Substitutions in a minibinder against a Trebonia universal stress protein

Target, a universal stress protein from Trebonia sp.: MSTDMPATGDVHLVVGYDGSPPATRALDAAVRLLHGRTGSIEVVYIAHLPAVDMLSADAIAGVEDSFDEVSRDLQAQVRDQLRGREDRWVFARGDGAVPDVLIATAARLRDTHPGDTVAIMVGSSSQAMHRVVGSVAVSLARHADVPIMIVP

Starting minibinder, 92 residues: MTLREFLRERGLDPSFKVASSRDEARVYVAGLIAEFWREEYDPEDSFLVLPRTADGLVAEILDPDLRVLLRVDADITEDDDGDVDVDLDIEE

The predicted pose of the binder on its target:
């Protein structure tokens, strides 16, 4: 955020995470934003299903098993990156479109932490890479109840 | 090039009208500044949109150390005719 981030209360940062270098940099930026502040980081892995209407039930079950394995691997990566801050972050999996999951997560945090600041952070070339930065910015500006940072 | 020059190439002044809702104008402004960010700043620079009020938005471009390189404060207001005025205050 800018040096003048409006911060009365705690700061809660929602970080979209897929293990990519931009997502890793977004997580680093979240750590820097929390430096000298109280608050938390909620790291969200958004599982993007292939076109499920083209998959058999067995194929869908296999995809879910892969998501569980990916989720465990990503959580381990985040634990390594955030070593020394273990009580300042949580890891969650969301399903669906990246903007929708992030907006819903931020809304929940605002509802459960009234008076605190909530912001969303994403890497520009994460799983939403082919949904150009403008598309993410457009969706978030339409529903911009919280600050949103795109970290390349 | 500067954001003012970027706008001028597209036939816009920092003060312009949009024949749409305020929400559509917010989307348009955010997209316009995001396009400028992608074309004119370093690949490592971040883009930030901050809600201000129902009447506008702030967009910032930040270096990797989170220092502000460009700040745009957009006032987005509806007149009595239902047209939407956008006024951009560009810093940097």
């Amino acid at each position: 955020m800018s040096t003048d981030m409006p911060a009365t209360g705690d700061v809660h940062l929602v970080v979209g995470y897929d293990g990519s270098p931009p997502a890793t940099r977004a997580l680093d930026a979240a750590v820097r934003l929390l430096h000298g502040r109280t608050g938390s980081i909620e790291v969200v892995y958004i599982a993007h299903l292939p076109a499920v209407d083209m998959l058999s039930a067995d194929a869908i079950a296999g995809v879910e098993d892969s998501f569980d394995e990916v989720s465990r691997d990503l959580q381990a990566q985040v634990r390594d990156q955030l070593r020394g801050r273990e009580d300042r972050w949580v890891f969650a999996r969301g399903d669906g479109a990246v903007p929708d999951v992030l907006i819903a997560t931020a809304a929940r945090l605002r509802d459960t932490h009234p008076g605190d600041t909530v912001a969303i952070m994403v890497g520009s070339s994460s799983q939403a890479m082919h949904r150009v930065v403008g598309s993410v910015a457009v969706s978030l500006a339409r529903h911009a109840d919280v600050p949103i940072m795109i970290v390349p | 090039m500067t954001l003012r020059e970027f706008l001028r190439e597209r036939g816009l002044d920092p003060s312009f009208k949009v024949a749409s809702s305020r929400d559509e104008a917010r989307v348009y402004v955010a997209g316009l500044i995001a396009e400028f960010w992608r074309e004119e700043y370093d690949p490592e620079d971040s883009f930030l949109v901050l809600p201000r009020t129902a009447d506008g938005l702030v967009a910032e471009i930040l270096d990797p150390d989170l220092r502000v390189l460009l700040r745009v404060d957009a006032d987005i207001t509806e007149d009595d005719d239902g047209d939407v005025d956008v006024d951009l205050d560009i810093e940097e």

The site centred on a hydrophobic strand near the target's C-terminus. Binder strand 2 paired with it through backbone hydrogen bonds, F47 to target I150 and V49 to target I148. Binder helix 2 lay against target V133, V138, R142, I150 and P152, while the binder loop carrying P64 and L66 reached target R32 and L33. All structures were computer models, and all effects on binding were predicted from those models rather than measured. Each design was made from, and compared with, the best one so far, called the incumbent.

1. The binder was changed by F47V/V49F in strand 2. F47 had rested against target I150 and shared a backbone hydrogen bond with it, while V49 had bonded to the backbone of target I148. The predicted consequence was impaired binding, and the starting design remained the incumbent. The backbone bonds survived and F49 reached target A141 and I150, but V47 lost the side-chain contact with I150. The binder also shifted, separating its P51 from target A144 and breaking the bond from its P64 to target R32. Moving the aromatic ring along the strand may have disturbed the wider fit, although neither substitution was tested alone.

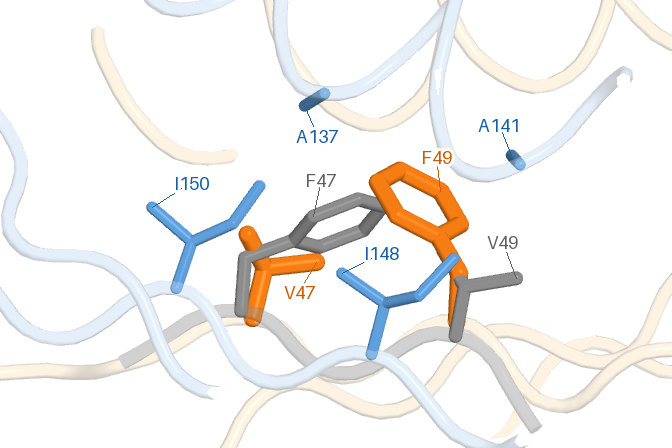
F47V/V49F near target A137, A141, I148 and I150, with old side chains in gray, new ones in orange and target residues in blue. Only one of the repeated predictions is pictured each time, with dashes for its possible hydrogen bonds; the text goes by what most predictions agree on, which may be fewer bonds.

2. V27F/V68H replaced a helix 2 valine that lay against target V138 and R142 and a loop valine that grazed target S2. With this pair, the binder was expected to bind much less tightly, and both were dropped. The model gave no reliable placement from which to read new contacts. A phenyl ring may have been too large where the binder and target helices met, but a contribution from V68H could not be excluded.

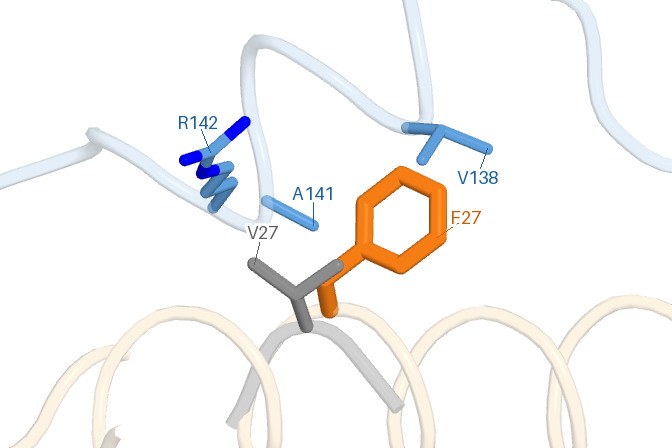
V27F in binder helix 2, with target V138, A141 and R142.

3. V49N put a polar amide at the strand 2 position that bonded to the backbone of target I148. Relative to the incumbent, predicted binding deteriorated sharply, and valine was retained. No well-defined complex emerged. Asparagine can make the same backbone bonds, so the likely cause was its side chain, which favors a β-strand less than valine does and is costly to bury among hydrophobic residues.

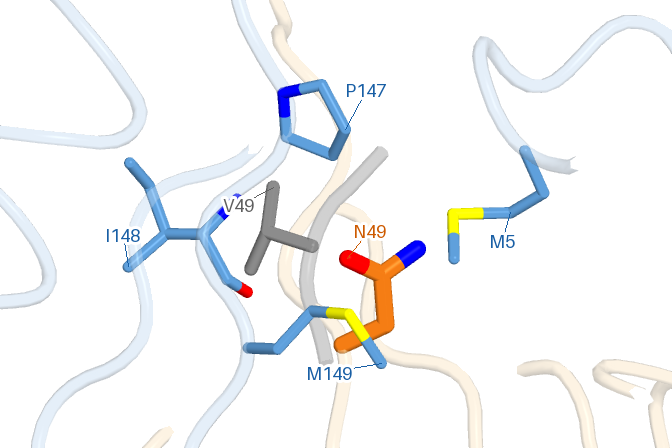
V49N beside target M5, P147, I148 and M149.

4. D45L/L48V altered a loop aspartate in marginal contact with target P152 and a strand 2 leucine that rested on target M1 and M149. What followed in the prediction was a large impairment of binding, so the incumbent stood. The binder's position became uncertain. The shorter valine may have failed to reach the methionines, or the loop may have needed its aspartate; the pair did not distinguish these explanations.

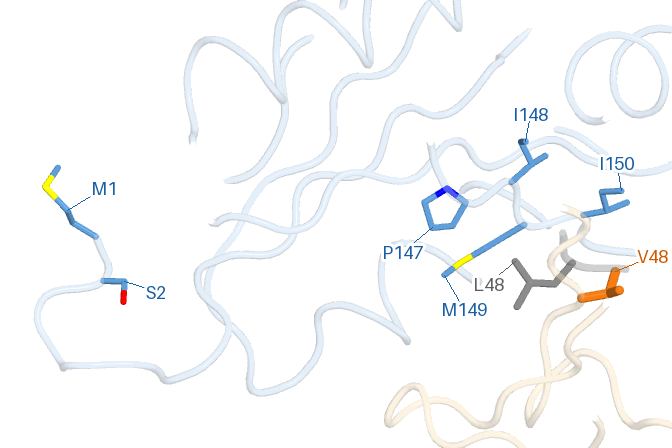
L48V with target M1, S2 and the segment from P147 to I150.

5. E24D shortened an acidic side chain in helix 2 that had only brushed target R142. With it, the binder was expected to bind more tightly, and this design became the incumbent. D24 formed a salt bridge with R142, although binder P51 lost contact with target A144. Since the charge was unchanged, the gain probably came from geometry, with the shorter, less flexible side chain holding its carboxylate where the arginine could meet it.

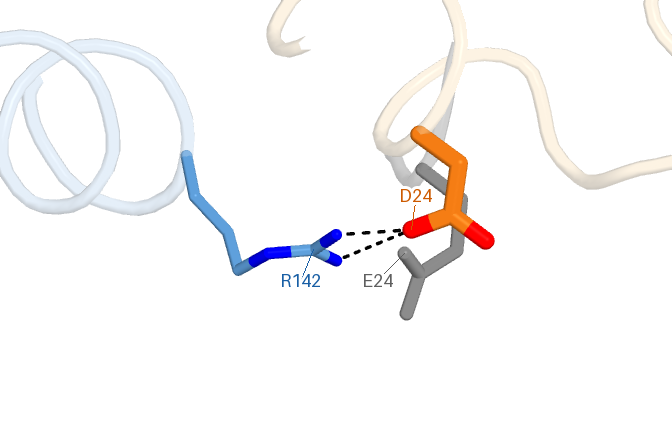
E24D in binder helix 2, with target R142.

6. R38H/V68D changed two residues at the fringe of the incumbent's interface: R38 in helix 2 skimmed target H130, and loop residue V68 skimmed target S2. Computed binding deteriorated greatly against the E24D incumbent, and neither substitution was kept. The binder could not be placed with confidence, and such faint original contacts did not explain so large a loss. Position 68 had also changed in design 2, but it was isolated in neither case.

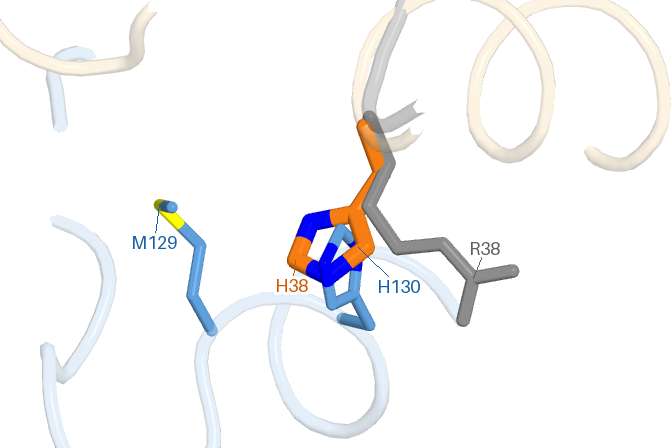
R38H near target M129 and H130, with the variant superimposed on the earlier design's pose.

7. E44K reversed the charge of a loop residue that made only glancing contact with target P152. The modelled effect on binding was impairment, and glutamate stayed. K44 touched P152 just as lightly. Elsewhere, binder L62 gained contact with target M149, but binder V49 and P51 lost their packing against target I148 and A141, respectively, and binder R52 lost its hydrogen bond to the backbone of target R142. The local contact offered no explanation, so the charge reversal may have acted indirectly on how the binder sat.

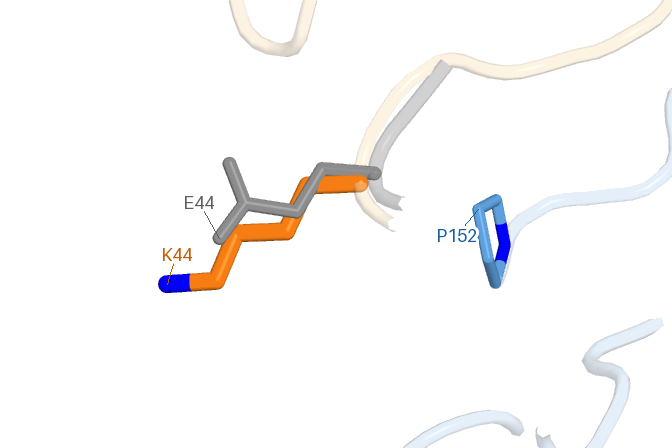
E44K in a binder loop, with target P152.

8. S46V replaced a small polar residue in strand 2 that lay against target M149. With valine there, the binder was expected to bind about as tightly as before, and the incumbent was unchanged. V46 contacted the same methionine. Valine generally suits both a strand and a nonpolar neighbour, but here it reached no new target residue, which may be why it made little difference.

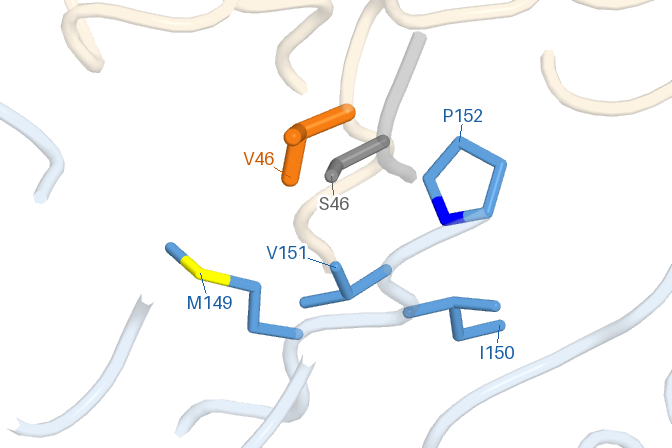
S46V alongside target M149, I150, V151 and P152.

9. E60G removed a strand 3 carboxylate that sat close to another negative charge, target D4. Relative to the incumbent, predicted binding fell steeply, and the substitution was discarded. G60 had no consistent contact with the target, and binder V49, P51 and R52 lost their packing against target I148, A141 and D145, respectively. Any relief of repulsion was apparently outweighed. Glycine is flexible and a poor strand former, so it may have loosened the sheet that presented the binding edge.

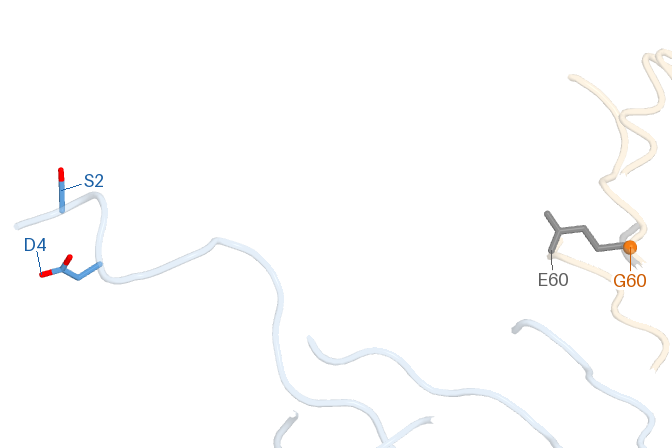
E60G in binder strand 3, with target S2 and D4.

10. L66F enlarged a loop residue that had touched target L33 and M149 and shared a backbone hydrogen bond with target M1. The predicted result was enhanced binding, and the incumbent now carried E24D/L66F. F66 retained the contacts with L33 and M149 and extended to target A29 and R32, while binder L48 gained contact with target M1. The broad ring probably covered the nonpolar patch between the target's helix and strand more fully than leucine had.

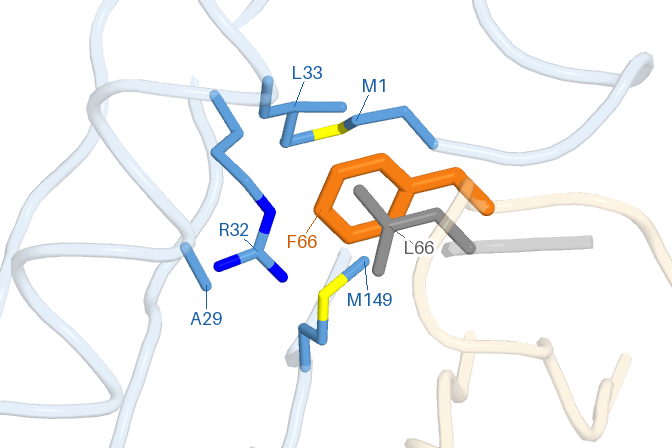
L66F among target M1, A29, R32, L33 and M149.

11. W37F/F66D changed two aromatic residues: W37 in helix 2 had lain on target I150 and P152, and F66 on target A29, R32, L33 and M149. This binder was expected to bind far less tightly, and both original residues were kept. No dependable arrangement of the complex was found. Aspartate plausibly suited the largely nonpolar patch poorly, despite the nearby target R32, and the smaller ring at binder position 37 may have added to the loss.

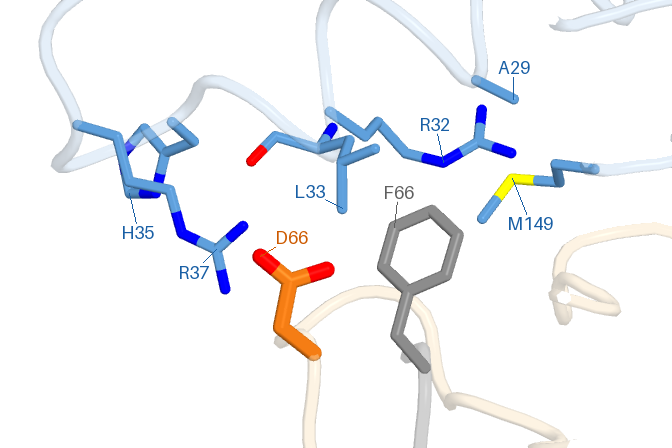
F66D with target A29, R32, L33, H35, R37 and M149.

12. D45E/R71Y lengthened the loop aspartate that grazed target P152 and replaced a strand 4 arginine that formed a salt bridge with target D4. Compared with the incumbent, modelled binding deteriorated severely, and the pair was not carried forward. The binder had no settled position on the target. Tyrosine cannot supply the positive charge, so loss of the salt bridge was a plausible cause. However, D45 had also been replaced in design 4, and a requirement for that aspartate remained possible.

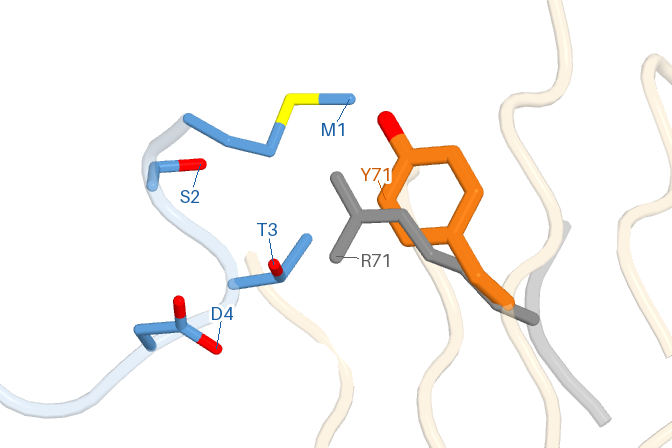
R71Y in binder strand 4, with target M1, S2, T3 and D4.

13. W37F/F47V reduced two side chains that converged on target I150. W37 had also touched target P152, and F47 had bonded to the backbone of I150. A large impairment of binding was predicted, leaving the incumbent in place. The complex was too uncertain to assign new contacts. Shrinking both residues probably left I150 poorly covered. Each substitution had appeared in an earlier unfavorable pair, but neither had been tried alone.

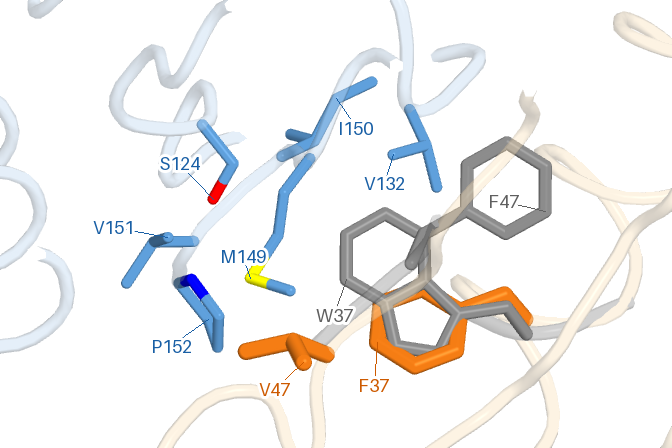
W37F/F47V superimposed on the earlier design's pose, with target S124, V132 and M149 through P152.

14. A30F/S46V combined a change at a helix 2 alanine, which had no persistent target contact, with replacement of the strand 2 serine beside target M149. With both, the binder was expected to bind more tightly, and the design became the incumbent. F30 reached target V133, A137, V138, A141 and I150, while V46 stayed on M149. Binder L62 gained packing against target S2 as binder E60 lost it. S46V alone had been about neutral on an earlier incumbent in design 8, so the gain most likely came from the phenyl ring filling a vacant hydrophobic space.

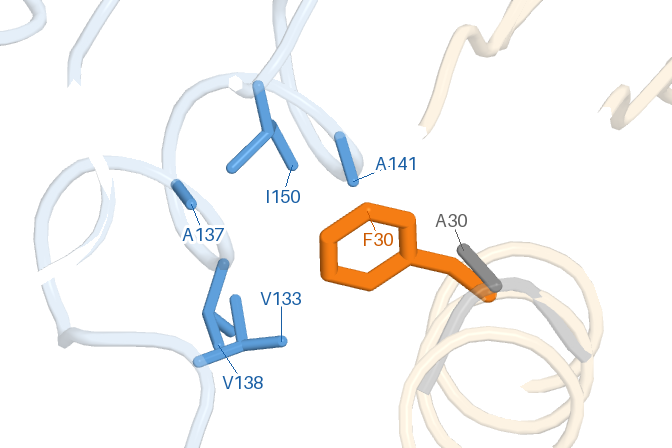
A30F with target V133, A137, V138, A141 and I150.

15. W37Q/R52D replaced the tryptophan over target I150 and P152, together with a loop arginine that bonded to the backbone of target R142 and lay against target A144 and D145. Relative to the incumbent, predicted binding deteriorated greatly, and both substitutions were rejected. Neither new residue held a lasting target contact. Binder V27 gained contact with target V138, but binder L48 lost target M1 and S2, and binder V49 lost its packing against target I148. Glutamine probably could not replace the indole's nonpolar surface, and aspartate may have been repelled by target D145. Their separate effects were unresolved.

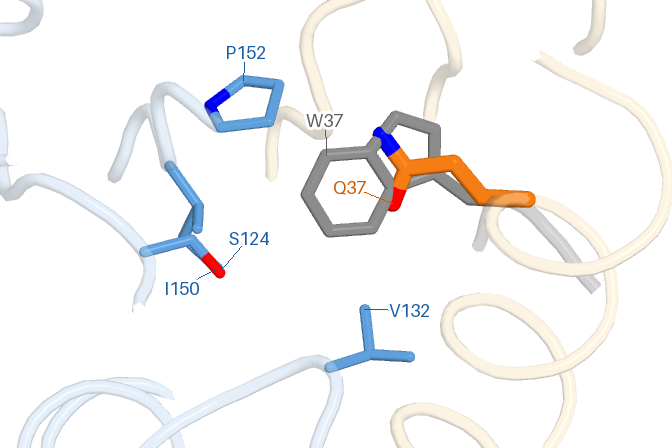
W37Q with target S124, V132, I150 and P152.

The best design overall was design 14, carrying E24D/A30F/S46V/L66F: MTLREFLRERGLDPSFKVASSRDDARVYVFGLIAEFWREEYDPEDVFLVLPRTADGLVAEILDPDFRVLLRVDADITEDDDGDVDVDLDIEE

Its modelled interface was well defined, and it was predicted to bind far better than the starting design.

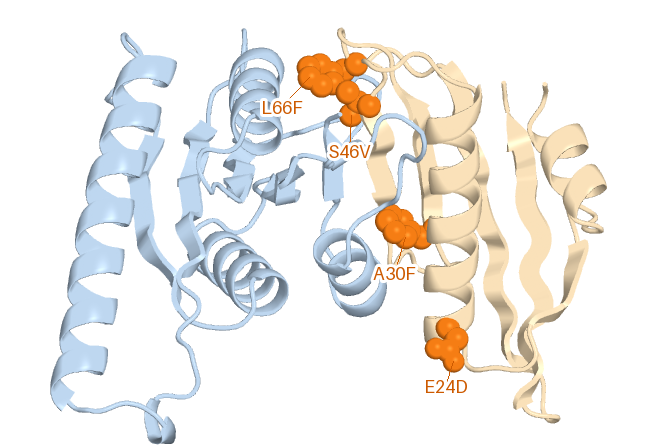
The whole final complex, with the target in pale blue, the binder in pale orange and the side chains changed by E24D/A30F/S46V/L66F as orange spheres.

The predictions favored a binder that paired its strand 2 with target I148 to I150 and surrounded that pairing with hydrophobic side chains. Binder F47 and V49 supplied the backbone bonds, L48 covered target M149, and W37 covered target I150 and P152. Phenylalanine was favored at binder position 66, between target L33 and M149, and apparently at position 30, against the nonpolar face around target V138 and A141. Binder position 46 accepted either serine or valine. At the rim, aspartate was preferred to glutamate at binder position 24, opposite target R142, and the best design retained its R52 beside target D145.

The predictions disfavored asparagine at binder position 49, glycine at 60 and lysine at 44. Evidence from paired substitutions, which was less specific, also argued against shrinking binder W37, F47 or L48, enlarging V27 or V49, placing aspartate at 52 or 66, or replacing R38, D45, V68 or R71. Overall, the models favored adding aromatic bulk where the target's nonpolar surface had room for it, while preserving the binder's sheet and its complementary charges.